Nanobody swaps at an acidic patch on a DjlA domain protein

A lone cysteine, set in a helix rich in glutamate, marked the site on the target, a co-chaperone DjlA N-terminal domain-containing protein from Gammaproteobacteria. Every structure and every verdict on binding here came from computational prediction, and none was measured.

Target sequence: MWLTSLSPPQRRTLLGLAHNIVVSDGLLDPNEEAMLLSFKREMGLEPDTETDYVELDGVEHVFDTPRSRRVVLVNLIRLSYADGALEIEEECLLRELADVFEVPNAEFALLDNWVKRLLALEREAEAFL

Starting nanobody: EVQLVESGGGLVQPGGSLTLSCAASGFTASKNNLAWYRQAPGKKRELVAGIMRFGSIIYMDSVKGRFTISRDNAKNSVYLQMNSLRAEDTAVYYCATGLPFTPSTNHVWGQGTLVTVSS

Predicted complex (target, then binder):
Amino acid sequence: MWLTSLSPPQRRTLLGLAHNIVVSDGLLDPNEEAMLLSFKREMGLEPDTETDYVELDGVEHVFDTPRSRRVVLVNLIRLSYADGALEIEEECLLRELADVFEVPNAEFALLDNWVKRLLALEREAEAFL
Amino acid sequence: EVQLVESGGGLVQPGGSLTLSCAASGFTASKNNLAWYRQAPGKKRELVAGIMRFGSIIYMDSVKGRFTISRDNAKNSVYLQMNSLRAEDTAVYYCATGLPFTPSTNHVWGQGTLVTVSS
């Protein structure tokens, strides 16, 4: 969501961070793979675009605005729920990223709650589609 | 040389308290993510609490409200205050750089300090 607001270097870095999330437990879930493809499509990247593991140190210089940092966090939180529940591995990565972005715990909780509500609305909609 | 040295382990009764210390040397503790881990006999090492370089804190659910991680930048040290101790808290406690599942950086591990919670 809102990934078109990211610059080309920011899009590349986001894909790397998303890759870190999906490989954190060593298994690629089909729902995670589908969401990664949707991120690539929104960012104008080829489906076979590959990336290496991205270190979190220094990413605050790539995402240098509060808006870009929150766009990244919202989408990575969405990705981490793709297989149903937020695992400790994913939470550690997300919390470290929020720390690097200087996003307070209270604001992270607002973003996390917003994503949970979005997913609940999507599930509700599936009941009448 | 980069080192972490834990201290403060010991025998304590259920419901008791203990403070673990982790002294860093050869690097600046406040410029790193630091964490406490524990390993009970026959179990995998698990995260207990982490303090990140910009001050964010994470706890495992079973210790929330009982354990407090803190950092003293002047002493280049990290602490784990353990209150309301239970038998299941018995483990070797390790201080280390980094949270679980971080990129392949050179993690520094202490040698561990034993905590035994027993009547």
């Amino acid at each position: 969501m809102w990934l078109t607001s990211l610059s080309p270097p920011q899009r590349r870095t986001l894909l790397g961070l998303a890759h870190n999330i999906v490989v954190s437990d060593g298994l690629l879930d089909p729902n995670e793979e589908a969401m990664l493809l949707s991120f690539k499509r929104e960012m104008g990247l080829e489906p076979d675009t590959e990336t290496d593991y991205v270190e979190l140190d220094g990413v605050e210089h790539v995402f240098d605005t509060p808006r870009s940092r929150r766009v990244v966090l919202v989408n990575l939180i969405r990705l981490s729920y793709a297989d149903g529940a937020l695992e400790i591995e994913e939470e550690c990565l997300l919390r470290e990223l929020a720390d690097v972005f200087e996003v307070p715990n209270a604001e992270f909780a607002l973003l996390d709650n917003w994503v949970k509500r979005l997913l609940a609305l999507e599930r509700e909609a599936e009941a009448f589609l | 040389e980069v080192q972490l040295v834990e201290s403060g382990g010991g025998l304590v009764q259920p419901g008791g308290s203990l403070t673990l210390s982790c002294a860093a040397s050869g690097f600046t503790a406040s410029k790193n993510n630091l964490a406490w881990y524990r390993q009970a006999p026959g179990k995998k090492r698990e995260l207990v609490a982490g303090i990140m370089r910009f001050g964010s804190i994470i706890y495992m659910d079973s210790v929330k409200g009982r354990f407090t991680i803190s950092r003293d930048n002047a002493k280049n040290s990290v602490y784990l205050q353990m209150n309301s101790l239970r038998a299941e808290d018995t483990a070797v406690y390790y201080c280390a750089t980094g949270l679980p599942f971080t990129p392949s950086t050179n993690h520094v591990w202490g040698q561990g300090t034993l905590v035994t919670v027993s009547s």

Numbering ran sequentially along each chain, without an antibody scheme. The nanobody's third binding loop, CDR3, covered that cysteine, Cys92, and reached the target loop around Tyr53. CDR2 lay along the helix near target Asp99, while Asn33 of CDR1 hydrogen-bonded to target Glu96. Each variant was built from and compared with the baseline, the best design so far.

The first swap, Met52→Phe, replaced a CDR2 residue that rested against target Arg95, Glu96 and Asp99. Predicted affinity fell, and methionine stayed. The variant could not be placed reliably, so its contacts offered no explanation.

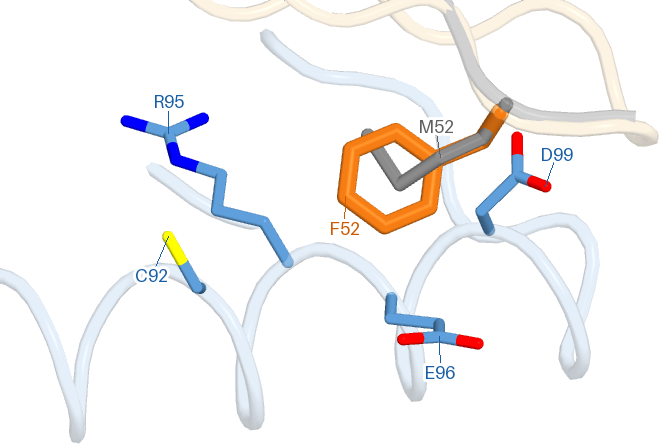
Met52→Phe overlaid on the earlier pose, with the old side chain gray, the new one orange, and target Cys92, Arg95, Glu96 and Asp99 blue. Here and below, any dashes link polar atoms that lie close in one sampled model; the discussion ignores those that don't recur across predictions.

In CDR3, Phe101→Trp changed a residue that touched target Glu89 and made a backbone hydrogen bond to Tyr53. Predicted affinity rose sharply, and this became the baseline. Tryptophan contacted target Tyr53, Leu56, Glu89, Cys92, Leu93 and Glu96, also hydrogen-bonding to Glu96. Its larger ring system probably bridged helix and loop, with an NH suited to the acidic surroundings. Binder Ile57 also gained a backbone hydrogen bond to target Arg95.

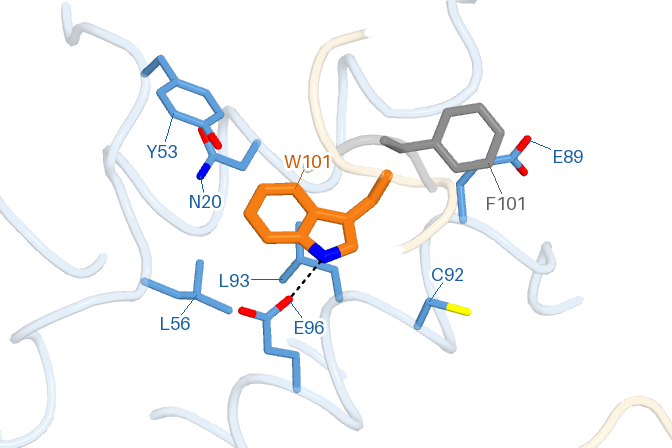
Phe101→Trp among target Tyr53, Leu56, Glu89, Cys92, Leu93 and Glu96.

Gly55→Phe added a ring where CDR2 only grazed target Asp99. The variant was predicted to bind far more weakly and was dropped. No dependable binding arrangement emerged, perhaps because the turn needed glycine's small size or backbone freedom.

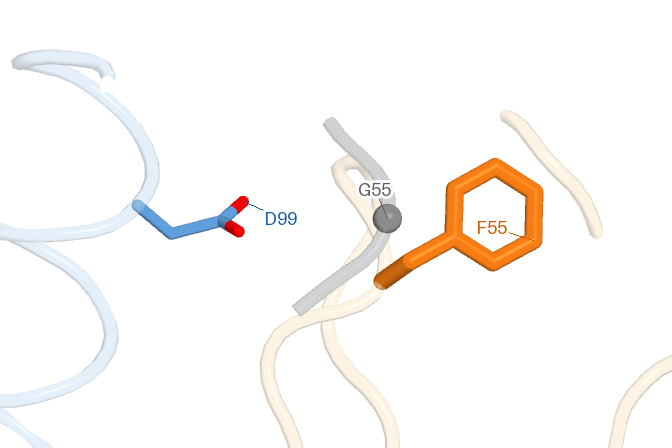
Gly55→Phe beside target Asp99.

Leu99→Tyr, at a CDR3 contact with target Cys92, came together with Trp101→Phe, at the residue spanning the target's helix and loop. The predicted effect was strongly negative, and neither swap was kept. The complex was too uncertain to interpret. Losing tryptophan probably hurt, but the pair left tyrosine's share unknown.

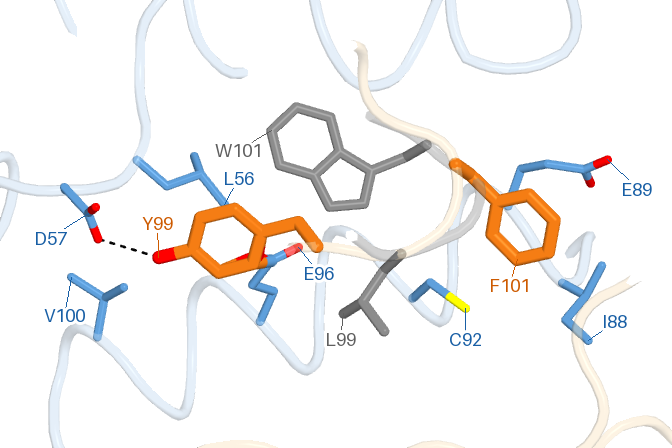
Leu99→Tyr and Trp101→Phe near target Leu56, Glu89, Cys92 and Glu96.

Met52→Phe was tried on the current baseline, where methionine still lay against target Arg95, Glu96 and Asp99. The swap was predicted to strengthen binding and was carried forward. The ring met the same three residues, plausibly covering their side-chain carbons, although binder Ile57 lost its bond to target Arg95. Only Trp101 distinguished this variant from the first, suggesting that phenylalanine helped once CDR3 was better anchored.

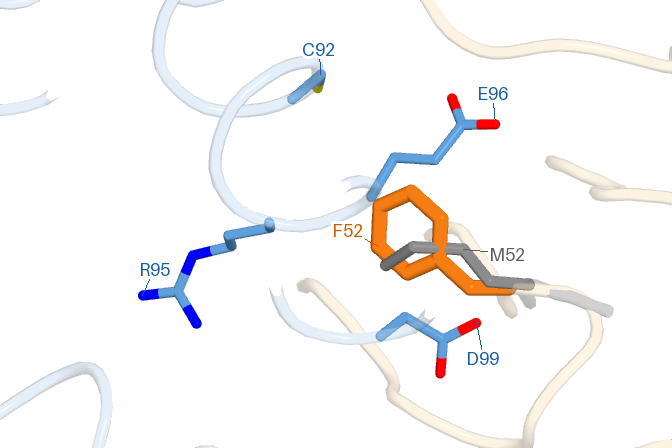
Met52→Phe against target Cys92, Arg95, Glu96 and Asp99.

Leu99→Asp put a charge in place of the leucine touching target Cys92. Predicted affinity decreased steeply, so leucine remained. The model found no convincing placement. A carboxylate would probably lose the nonpolar contact and be repelled by the helix's glutamates.

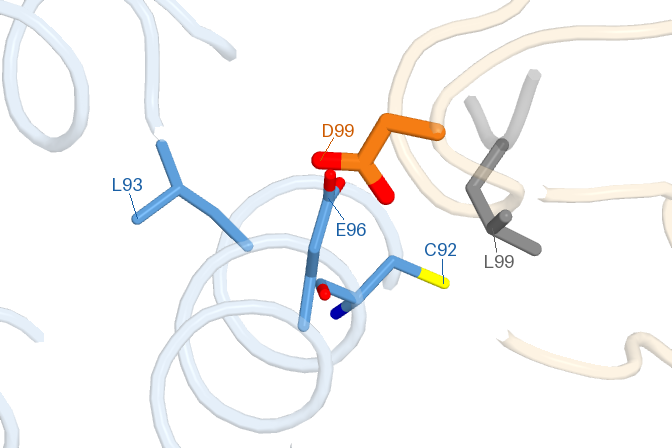
Leu99→Asp overlaid on the earlier pose near target Cys92, Leu93 and Glu96.

Gly98→Leu enlarged a CDR3 residue with no consistent target contact. It was predicted to weaken binding greatly and was discarded. Leucine reached target Cys92, but the nanobody shifted. Binder Phe52 and Ile58 picked up contacts, while Arg53 lost its salt bridge to target Asp57, and target Asp99 lost its contact with binder Phe52 and its hydrogen bond to binder Phe54. The added bulk seemed to pry CDR2 from its polar partners.

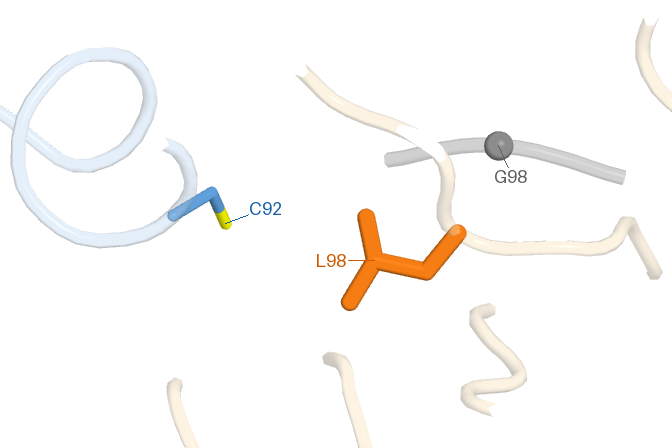
Gly98→Leu beside target Cys92.

The next variant combined Phe52→Ala, at the ring covering target Arg95, Glu96 and Asp99, with Leu99→Ile, at the contact with target Cys92. Predicted affinity fell a long way, and the baseline stood. No trustworthy complex resulted. Either the lost ring surface or isoleucine's branching near the backbone could have been responsible.

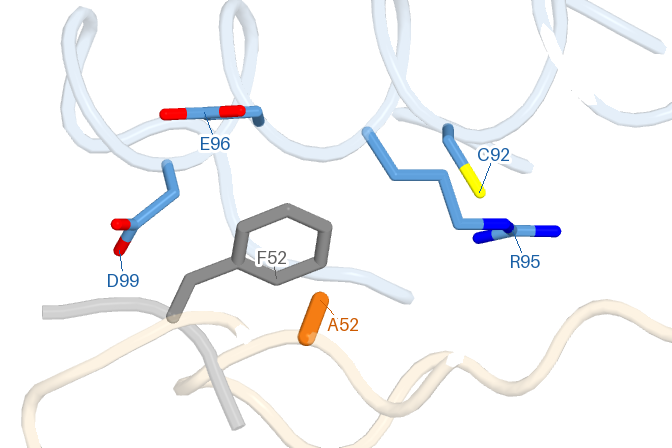
Phe52→Ala near target Cys92, Arg95, Glu96 and Asp99.

Ile58→Ala shortened a CDR2 side chain that leaned on target Glu91 and Arg95. This variant was predicted to bind much more weakly and was set aside. Its position on the target was uncertain, and alanine was probably too short to cover the carbon stems of those charged residues.

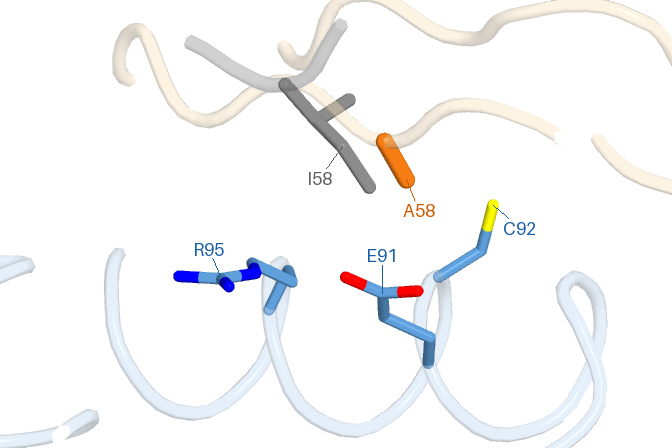
Ile58→Ala near target Glu91, Cys92 and Arg95.

Next door, Ile57→Thr altered a residue with a backbone hydrogen bond to target Asn105. Predicted affinity hardly moved, and isoleucine was retained. Threonine only brushed Asn105, while binder Ile58 gained contact with target Cys92, suggesting that the side chain at 57 mattered little.

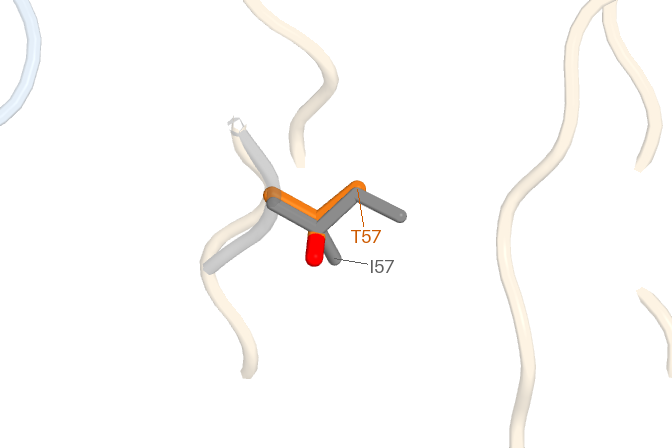
Ile57→Thr, with no target residue close enough to be drawn.

Ala29→Val in CDR1 and Thr102→Lys in CDR3 changed two residues that lacked steady target contacts. The predicted effect was positive, and both entered the baseline. Lysine formed a salt bridge with target Glu55, valine still had no regular partner, and binder Pro100 lost contact with target Glu89. The charge pair was a plausible cause, though neither swap was tested alone.

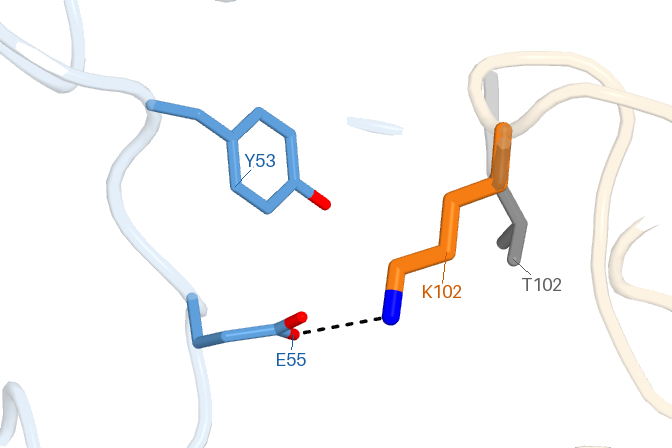
Thr102→Lys beside target Tyr53 and Glu55.

Lys102→Arg then exchanged the positive group paired with target Glu55. Predicted binding was about the same, so lysine stayed. Arginine formed salt bridges to both Glu55 and Glu96 on the target. The extra bridge may have added little because exposed charges are already well served by water.

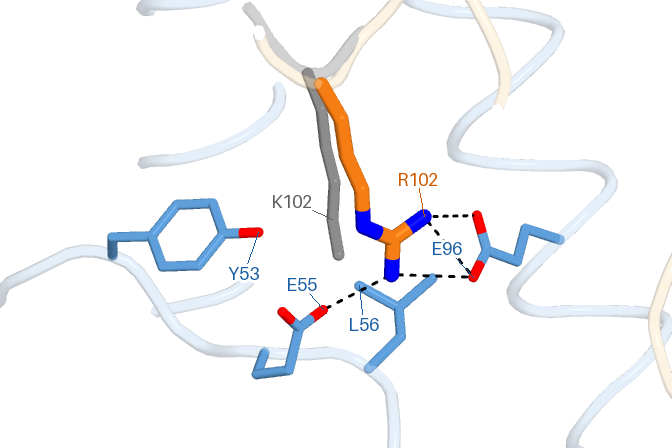
Lys102→Arg among target Tyr53, Glu55, Leu56 and Glu96.

Phe54→Asp and Ile58→Ala were made together in CDR2. The phenylalanine had touched target Asp99 and Val100, with a backbone hydrogen bond to Asp99, and the isoleucine had touched target Glu91 and Arg95. Predicted affinity dropped heavily, and the pair was rejected. The nanobody moved, leaving aspartate skimming target Asn105 and alanine against Ile88. Its framework residue Leu47 met target Glu89 and Cys92, but its Arg53 salt bridge and two Phe52 contacts disappeared. Repulsion from target Asp99 was plausible, although Ile58→Ala had already been very damaging alone.

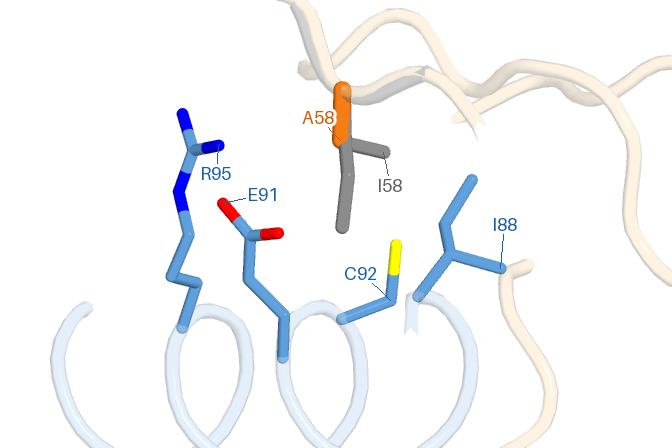
Ile58→Ala near target Ile88, Glu91, Cys92 and Arg95, with the old binder overlaid on the new pose.

Pro100→Leu replaced another CDR3 residue resting on target Cys92. The swap was predicted to weaken binding severely, and proline was kept. The variant had no well-defined placement, possibly because proline's rigid ring had shaped the loop for neighbouring Trp101.

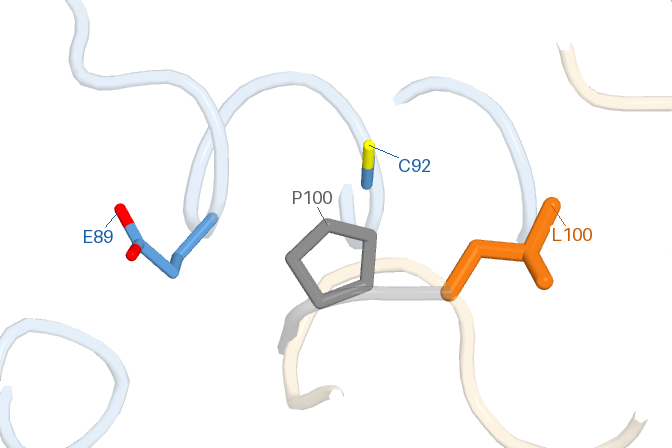
Pro100→Leu overlaid on the earlier pose near target Glu89 and Cys92.

Ile57→Thr returned on the newer baseline, where isoleucine still made its backbone bond to target Asn105. The predicted effect was neutral, leaving the baseline unchanged. This time the bond survived, and binder Ile58 and Pro100 gained contacts with target Cys92 and Glu89, respectively. Again, a position engaged through the backbone seemed to accept either side chain.

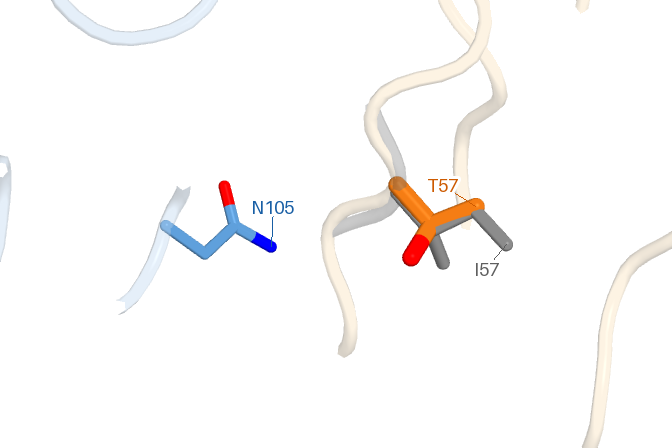
Ile57→Thr beside target Asn105.

Leu99→Tyr was then made alone, at the leucine touching target Cys92. Predicted affinity decreased greatly, and the swap was not adopted. No credible complex was modelled even with Trp101 present, suggesting that tyrosine was too bulky or too polar for this spot.

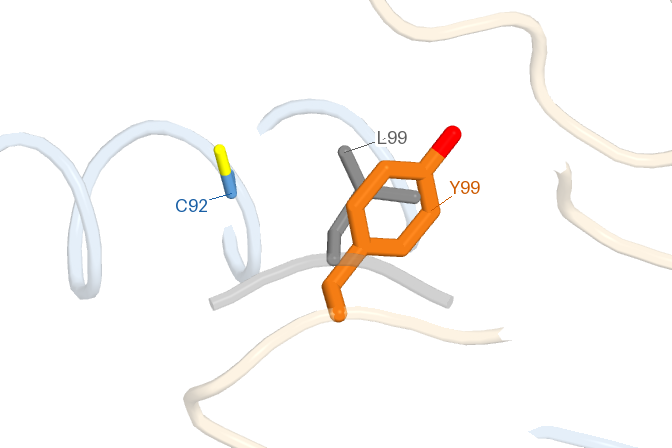
Leu99→Tyr beside target Cys92.

The best design overall carried Ala29→Val, Met52→Phe, Phe101→Trp and Thr102→Lys. It was predicted to bind far more tightly than the starting nanobody, with moderate confidence in the modelled interface.

Final nanobody: EVQLVESGGGLVQPGGSLTLSCAASGFTVSKNNLAWYRQAPGKKRELVAGIFRFGSIIYMDSVKGRFTISRDNAKNSVYLQMNSLRAEDTAVYYCATGLPWKPSTNHVWGQGTLVTVSS

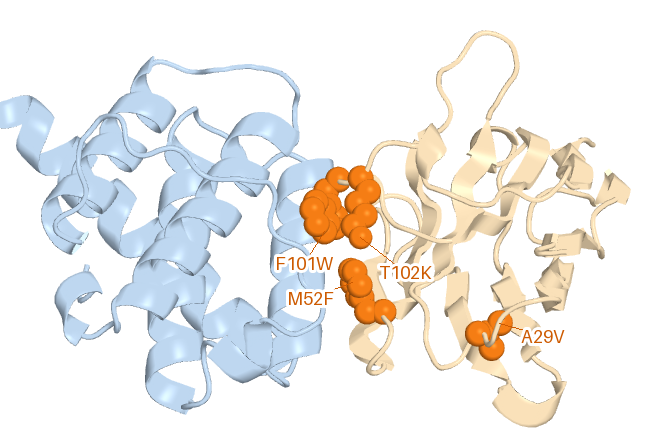
The whole final complex, with the target pale blue, the binder pale orange and the side chains changed from the start as orange spheres.

The predictions favored a binder that covered the nonpolar patch around target Cys92 and offered polar partners to the surrounding acids. In CDR3, that meant leucine at 99, proline at 100 and, above all, tryptophan at 101. Lysine and arginine served about equally at 102 opposite target Glu55, though lysine's benefit was never separated from that of binder Val29. In CDR2, they favored phenylalanine at 52 provided Trp101 was present, glycine at 55 and isoleucine at 58, while 57 accepted isoleucine or threonine. The best design also kept its Arg53 paired with target Asp57 and the backbone of its residues 54 to 56 bonded to target Asp99.

The predictions argued against bulk at binder glycines 55 and 98, trimming Ile58, replacing Pro100 with leucine, and putting an acid or tyrosine at 99. New contacts were a poor trade when they came with a shift that pulled CDR2 off the target's two aspartates.